The starting design is a nanobody that sits against a largely helical face of the gliding motility protein GldC from Cytophagales.

Target sequence: MKESNIRIKVELDEKSIPEKIFWKADDSDQVGLSETKAFDLNIWDHERKETLRIGLWGKEMTVEEMKFFYIDAIGGIAQNIFTATGDEKMASEIHKMCQKLSDHVKETTNKGK

Starting design: EVQLVESGGGLVQPGGSLTLSCAASGSTIRSYDLAWYRQAPGKKRELVAGIMTNGSTAYMDSVKGRFTISRDNAKNSVYLQMNSLRAEDTAVYYCTALIWDKRDPDLLLYWGQGTLVTVSS

Numbering runs sequentially along each chain, without an antibody scheme. The binder's Asp33 in CDR1 and Met52 in CDR2 meet at target Thr83, while CDR3 reaches target Asp72, Gln79, Phe82 and His95. All structures and binding effects here are computed rather than measured, so they may be mistaken. Each variant is made from, and compared with, the working design, meaning the best so far.

## Position 33

What does leucine in place of the binder's Asp33 do in CDR1?

Result: The variant scores far below the starting design. Aspartate hydrogen-bonds to target Gln79 and Thr83, whereas with leucine the binder cannot be placed reliably. A hydrocarbon side chain cannot accept those bonds, which probably accounts for the drop.

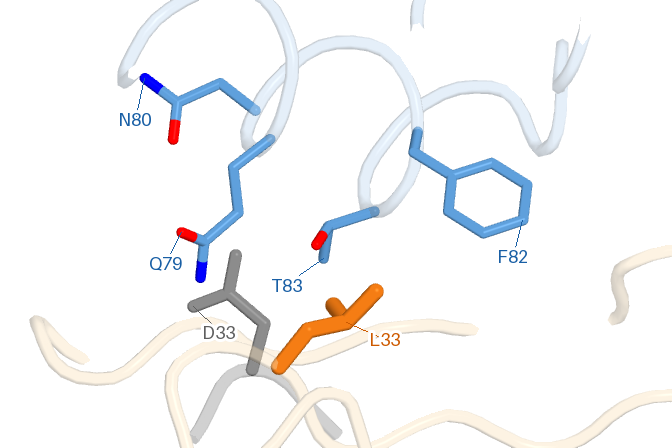
Leucine (orange) in place of Asp33 (gray), overlaid on the earlier pose, with target Gln79, Asn80, Phe82 and Thr83 in blue. Dashes in these pictures mark polar contacts in a single prediction; the text goes by what most predictions agree on, which may be fewer bonds.

## Positions 52 and 102

How do tyrosines fare in place of both Met52 in CDR2 and Lys102 in CDR3?

Result: The pair is expected to hurt greatly. Met52 lies against target Asn80 and Thr83, and Lys102 forms a salt bridge with target Asp72. The variant's docking is uncertain, and either the added bulk or the lost charge could be responsible.

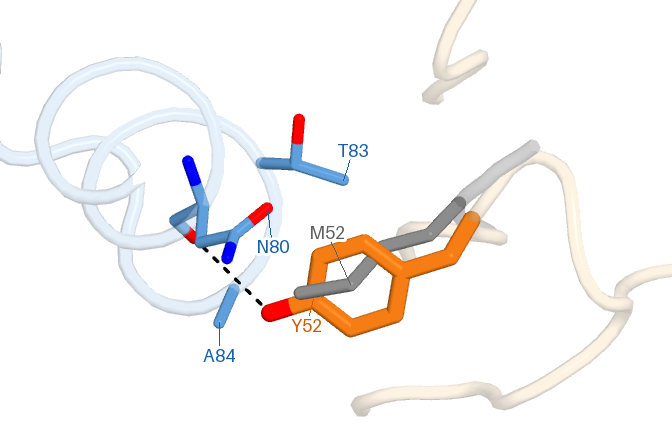
Tyrosine in place of Met52, near target Asn80, Thr83 and Ala84.

## Position 34

Does isoleucine in place of Leu34 in CDR1 make a difference?

Result: It underperforms badly in silico. Leu34 only grazes target Thr83, so its contacts do not explain why the variant lacks a dependable pose. Branching nearer the backbone may disturb the nanobody's own packing beside Asp33.

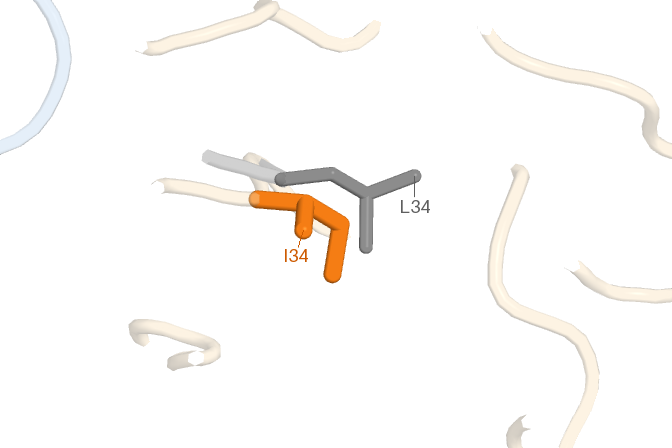
Isoleucine in place of Leu34, with no target residue close enough to draw.

## Positions 58 and 102

What follows from asparagine in place of Ala58 in CDR2, with arginine in place of Lys102 in CDR3?

Result: This variant is inferior by the score, and its placement is unresolved. Ala58 rests on target Ala84, a small nonpolar contact that may suit an amide poorly. Arginine keeps the charge that pairs with target Asp72, but the two effects cannot be separated here.

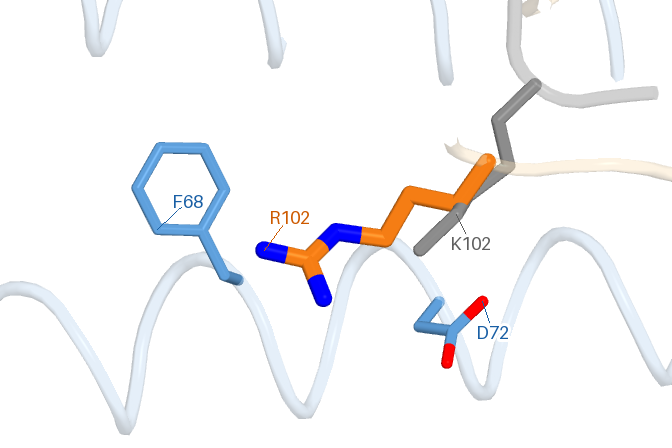
Arginine in place of Lys102, near target Phe68 and Asp72.

## Positions 33 and 52

What about tyrosine in place of Asp33 in CDR1 and glutamine in place of Met52 in CDR2?

Result: Together they score far below the working design. Both original residues touch target Thr83, and no trustworthy complex emerges once they are replaced. The ring may crowd aspartate's hydrogen-bonding site, while glutamine may pack less well than methionine.

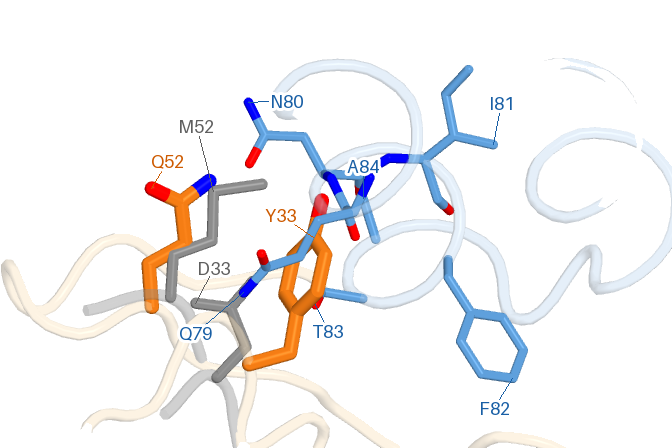
Tyrosine in place of Asp33 and glutamine in place of Met52, overlaid on the earlier pose beside target Gln79 through Ala84.

## Positions 34 and 107

How does the binder respond to valine in place of Leu34 in CDR1 and tyrosine in place of Leu107 in CDR3?

Result: It is markedly inferior by the score, with no settled position on the target. Leu107 leans on target His95, where a larger ring might fit poorly. Valine also branches near the backbone, like the isoleucine tried at 34, so either substitution could contribute.

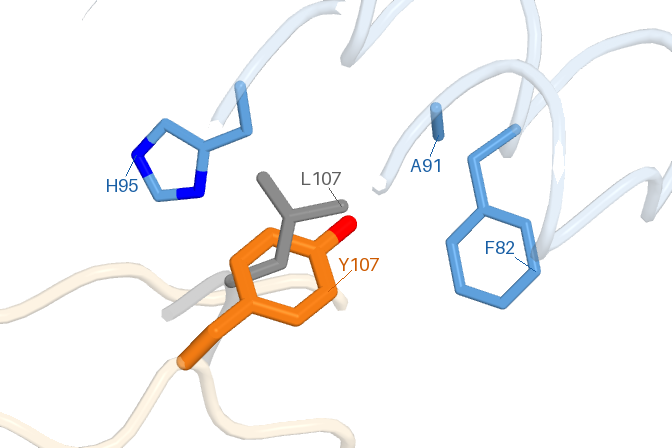
Tyrosine in place of Leu107, overlaid on the earlier pose near target Phe82, Ala91 and His95.

## Position 98

What is the effect of valine in place of Leu98 in CDR3?

Result: The variant scores far above the starting design and becomes the working design. Leucine touches target Gln79 and Phe82, while valine keeps only Phe82. Elsewhere, framework Tyr37 now meets target Phe82, framework Arg45 forms a salt bridge with target Glu88, and the binder's Trp100 reaches target Gly76. The shorter side chain plausibly lets the whole binder settle closer.

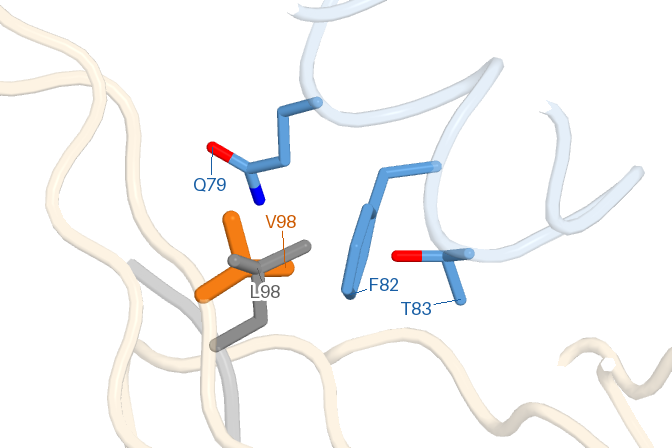
Valine in place of Leu98, near target Gln79, Phe82 and Thr83.

## Positions 102 and 107

How do histidines in place of Lys102 and Leu107 perform in CDR3?

Result: They underperform by a wide margin in silico. In the working design, Lys102 touches target Asp72, and Leu107 lies against target Gln79 and His95. The variant gives no reliable geometry. Histidine is usually uncharged and is more polar than leucine, so it may be a poor substitute at either site.

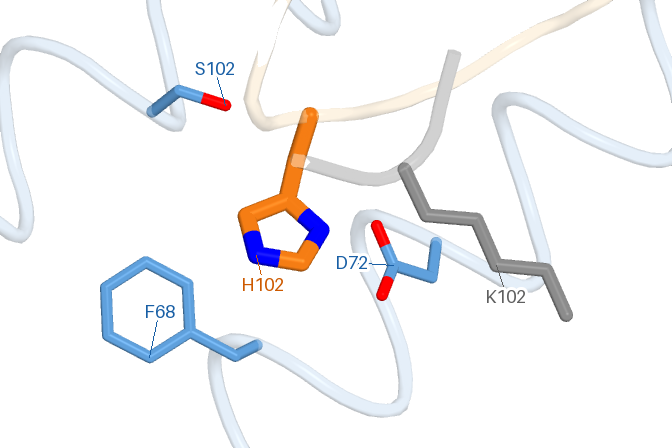
Histidine in place of Lys102, near target Phe68, Asp72 and Ser102.

## Position 99

What happens with glycine in place of Ile99 in CDR3?

Result: The substitution is expected to hurt substantially. Either residue only brushes target Gln79, but the neighboring Trp100 loses its packing against target Asp72 and Gly76. Isoleucine seems to brace the loop, which flexible glycine would loosen.

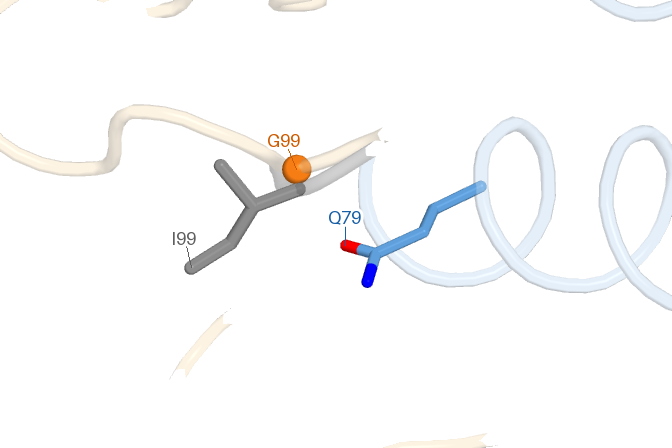
Glycine in place of Ile99, near target Gln79.

## Position 102

How does arginine in place of Lys102 in CDR3 fare on its own?

Result: It scores below the working design. Lysine simply touches target Asp72, whereas arginine forms a salt bridge with it and also reaches target Phe68. These apparently useful additions do not explain the outcome.

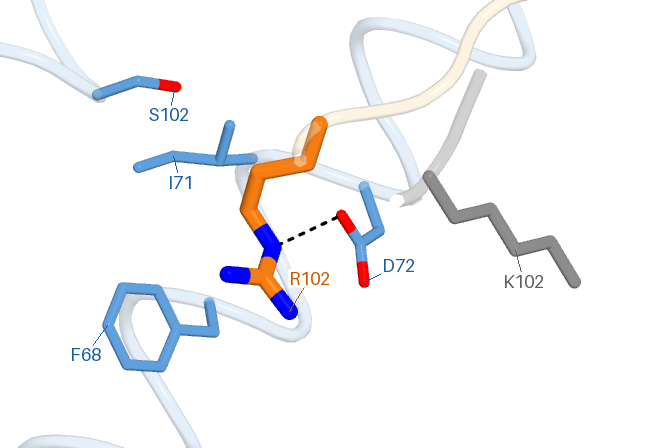
Arginine in place of Lys102, near target Phe68, Ile71, Asp72 and Ser102.

## Position 50

What does threonine in place of Gly50 do in CDR2?

Result: The variant is far inferior by the score and cannot be docked with confidence. Gly50 sits just within reach of target Thr83. Having no side chain, it may leave room that a branched residue would obstruct.

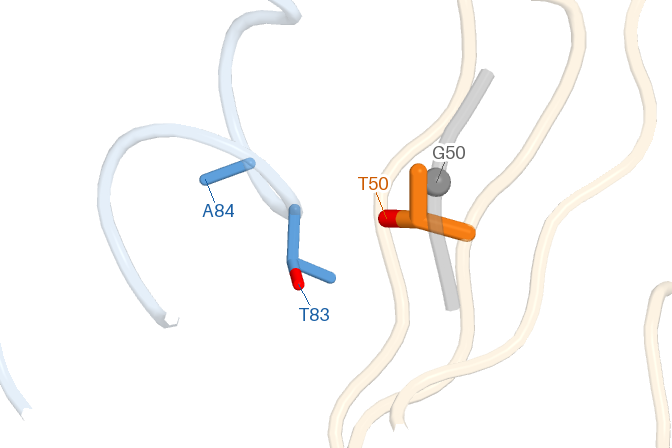
Threonine in place of Gly50, near target Thr83 and Ala84.

## Position 100

How does threonine in place of Trp100 in CDR3 compare?

Result: It falls far below the working design by the score. Tryptophan covers target Asp72, Gly75, Gly76 and Cys98 and hydrogen-bonds to Asp72, while the threonine variant has no clear placement. Glycines leave a shallow patch on a helix, which a broad ring probably fills much better than a small side chain.

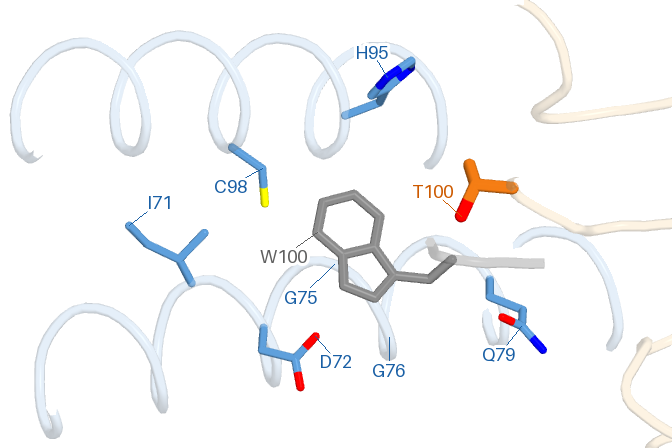
Threonine in place of Trp100, overlaid on the earlier pose near target Asp72, Gly75, Gly76 and Cys98.

## Positions 106 and 107

What comes of asparagine in place of Asp106 and histidine in place of Leu107, both in CDR3?

Result: The combination is expected to hurt severely. Asp106 hydrogen-bonds to target His95, which Leu107 engages through both packing and a backbone hydrogen bond. The variant's pose is doubtful, leaving open whether the lost charge or the lost aliphatic surface matters more.

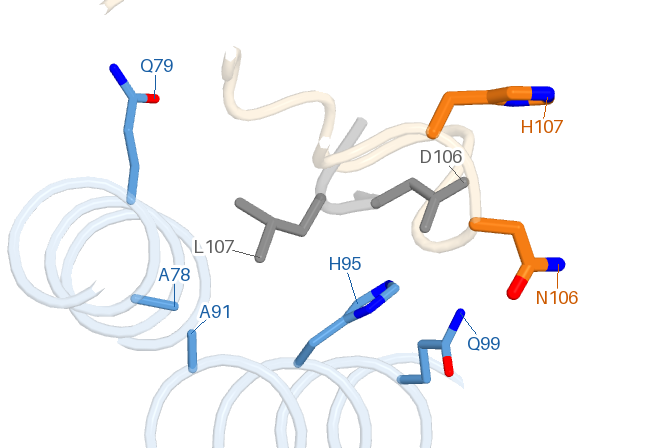
Asparagine in place of Asp106 and histidine in place of Leu107, overlaid on the earlier pose near target Gln79, Ala91 and His95.

## Positions 51 and 102

What happens when leucine in place of Ile51 in CDR2 accompanies arginine in place of Lys102 in CDR3?

Result: The pair outperforms the working design in silico, and both substitutions are carried forward. Position 51 still only skims target Thr83, position 102 still touches target Asp72, and the binder's Trp100 gains contact with target Ile71. Since arginine alone scores lower, Leu51 appears to make the difference, at least alongside Arg102. It may adjust the binder's internal packing, though its contacts show no mechanism.

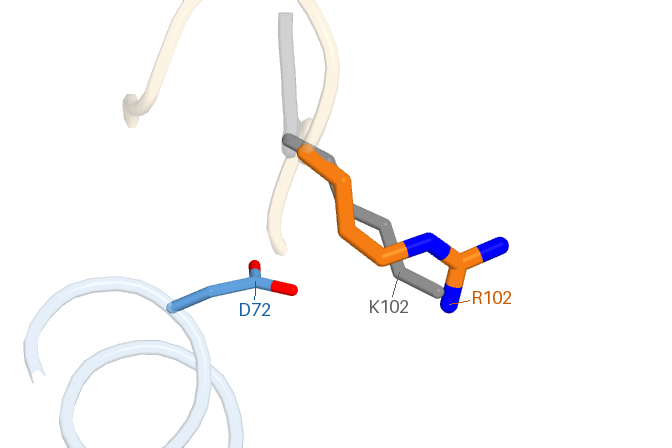
Arginine in place of Lys102, beside target Asp72.

## Positions 102 and 107

How do asparagines fare in place of Arg102 and Leu107 in CDR3?

Result: They score far below the working design, and no credible complex is modelled. The variant gives up both a long, positive side chain beside target Asp72 and a nonpolar one against target Gln79 and His95. A short amide may be unable to fill either role.

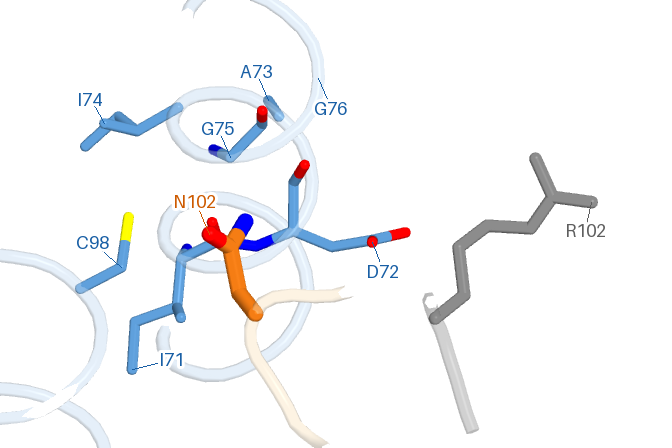
Asparagine in place of Arg102, overlaid on the earlier pose near target Ile71, Asp72 and Gly75.

## Position 100

What does valine in place of Trp100 do in CDR3?

Result: It underperforms heavily in silico. Tryptophan here spans target Ile71, Asp72, Gly75, Gly76 and Cys98, whereas the valine variant's position is uncertain. Being nonpolar appears insufficient, since valine has neither the ring's reach nor its hydrogen-bond donor.

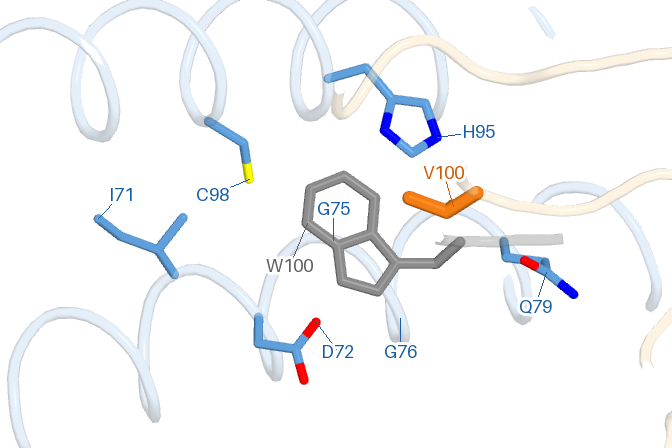
Valine in place of Trp100, near target Ile71, Asp72, Gly75, Gly76 and Cys98.

## Position 109

Does isoleucine in place of Leu109 in CDR3 make a difference?

Result: The substitution is expected to help, and it joins the working design. Both isomers rest against target Phe82, but the binder's Val98 now also meets target Gln79, and Arg102 forms a salt bridge with target Asp72. The altered branching may seat the loop more favorably while preserving nonpolar contact with the ring.

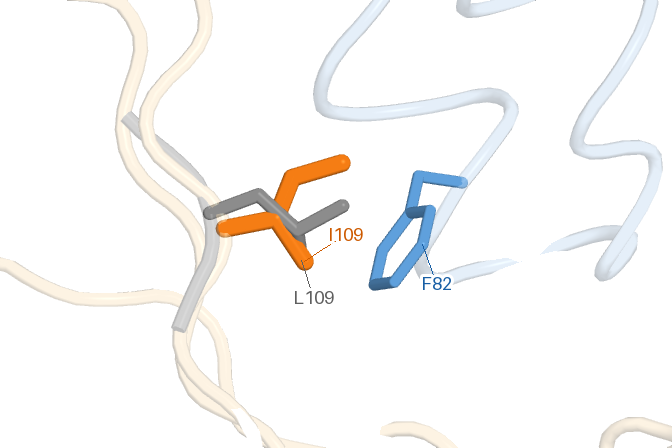
Isoleucine in place of Leu109, beside target Phe82.

## Position 100

How does methionine in place of Trp100 in CDR3 perform?

Result: By the score, it is far inferior to the working design. Methionine keeps the contact with target Gly75 and the backbone hydrogen bond to target Gln79, but no longer engages Asp72, Gly76 or Cys98. The binder's Tyr37 and Thr96 also lose touch with target Glu88 and Phe82, respectively. Gains elsewhere, including a salt bridge from binder Asp104 to target Lys106, apparently cannot make up for the missing ring.

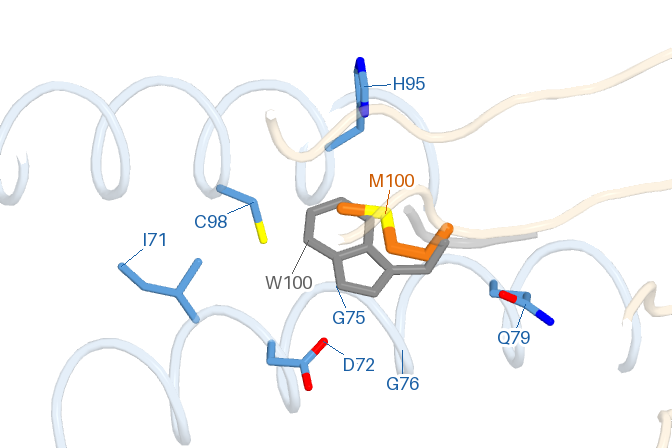
Methionine in place of Trp100, near target Asp72, Gly75, Gly76 and Gln79.

## The overall best

The best design carries leucine in place of Ile51, valine in place of Leu98, arginine in place of Lys102 and isoleucine in place of Leu109. It scores far above the start, and its interface is predicted with moderate confidence.

Final design: EVQLVESGGGLVQPGGSLTLSCAASGSTIRSYDLAWYRQAPGKKRELVAGLMTNGSTAYMDSVKGRFTISRDNAKNSVYLQMNSLRAEDTAVYYCTAVIWDRRDPDLLIYWGQGTLVTVSS

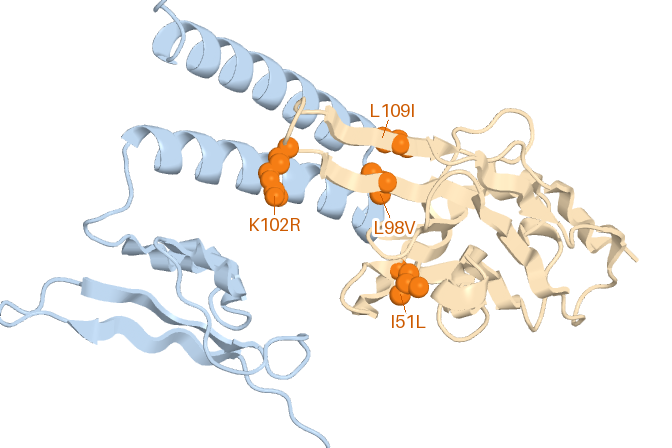
The whole final complex, with the target pale blue, the binder pale orange and side chains that differ from the start as orange spheres.

## What does this target want from a binder?

The predictions favor tryptophan at binder position 100, lying across target Gly75 and Gly76 and hydrogen-bonding to Asp72, and a small hydrogen-bond acceptor, aspartate, at 33 facing target Gln79 and Thr83. Around target Phe82 they prefer branched nonpolar side chains, valine at 98 and isoleucine at 109, joined by framework Tyr37 and Trp111. The favored design also keeps Leu107 and Asp106 against target His95, and Met52 and Ala58 against target Thr83 and Ala84, though these positions are only varied in pairs.

Positive side chains meet the target's acidic residues, with Arg45 at Glu88 and Arg102 at Asp72. Arginine at 102, however, comes out ahead only together with Leu51.

The predictions argue against a smaller side chain at 100, a bulky or nonpolar one at 33 and, less certainly, polar replacements at 107. They also favor leaving the binder's Leu34, Gly50 and Ile99 alone: these hardly touch the target, yet may preserve the shape that lets the other residues reach it.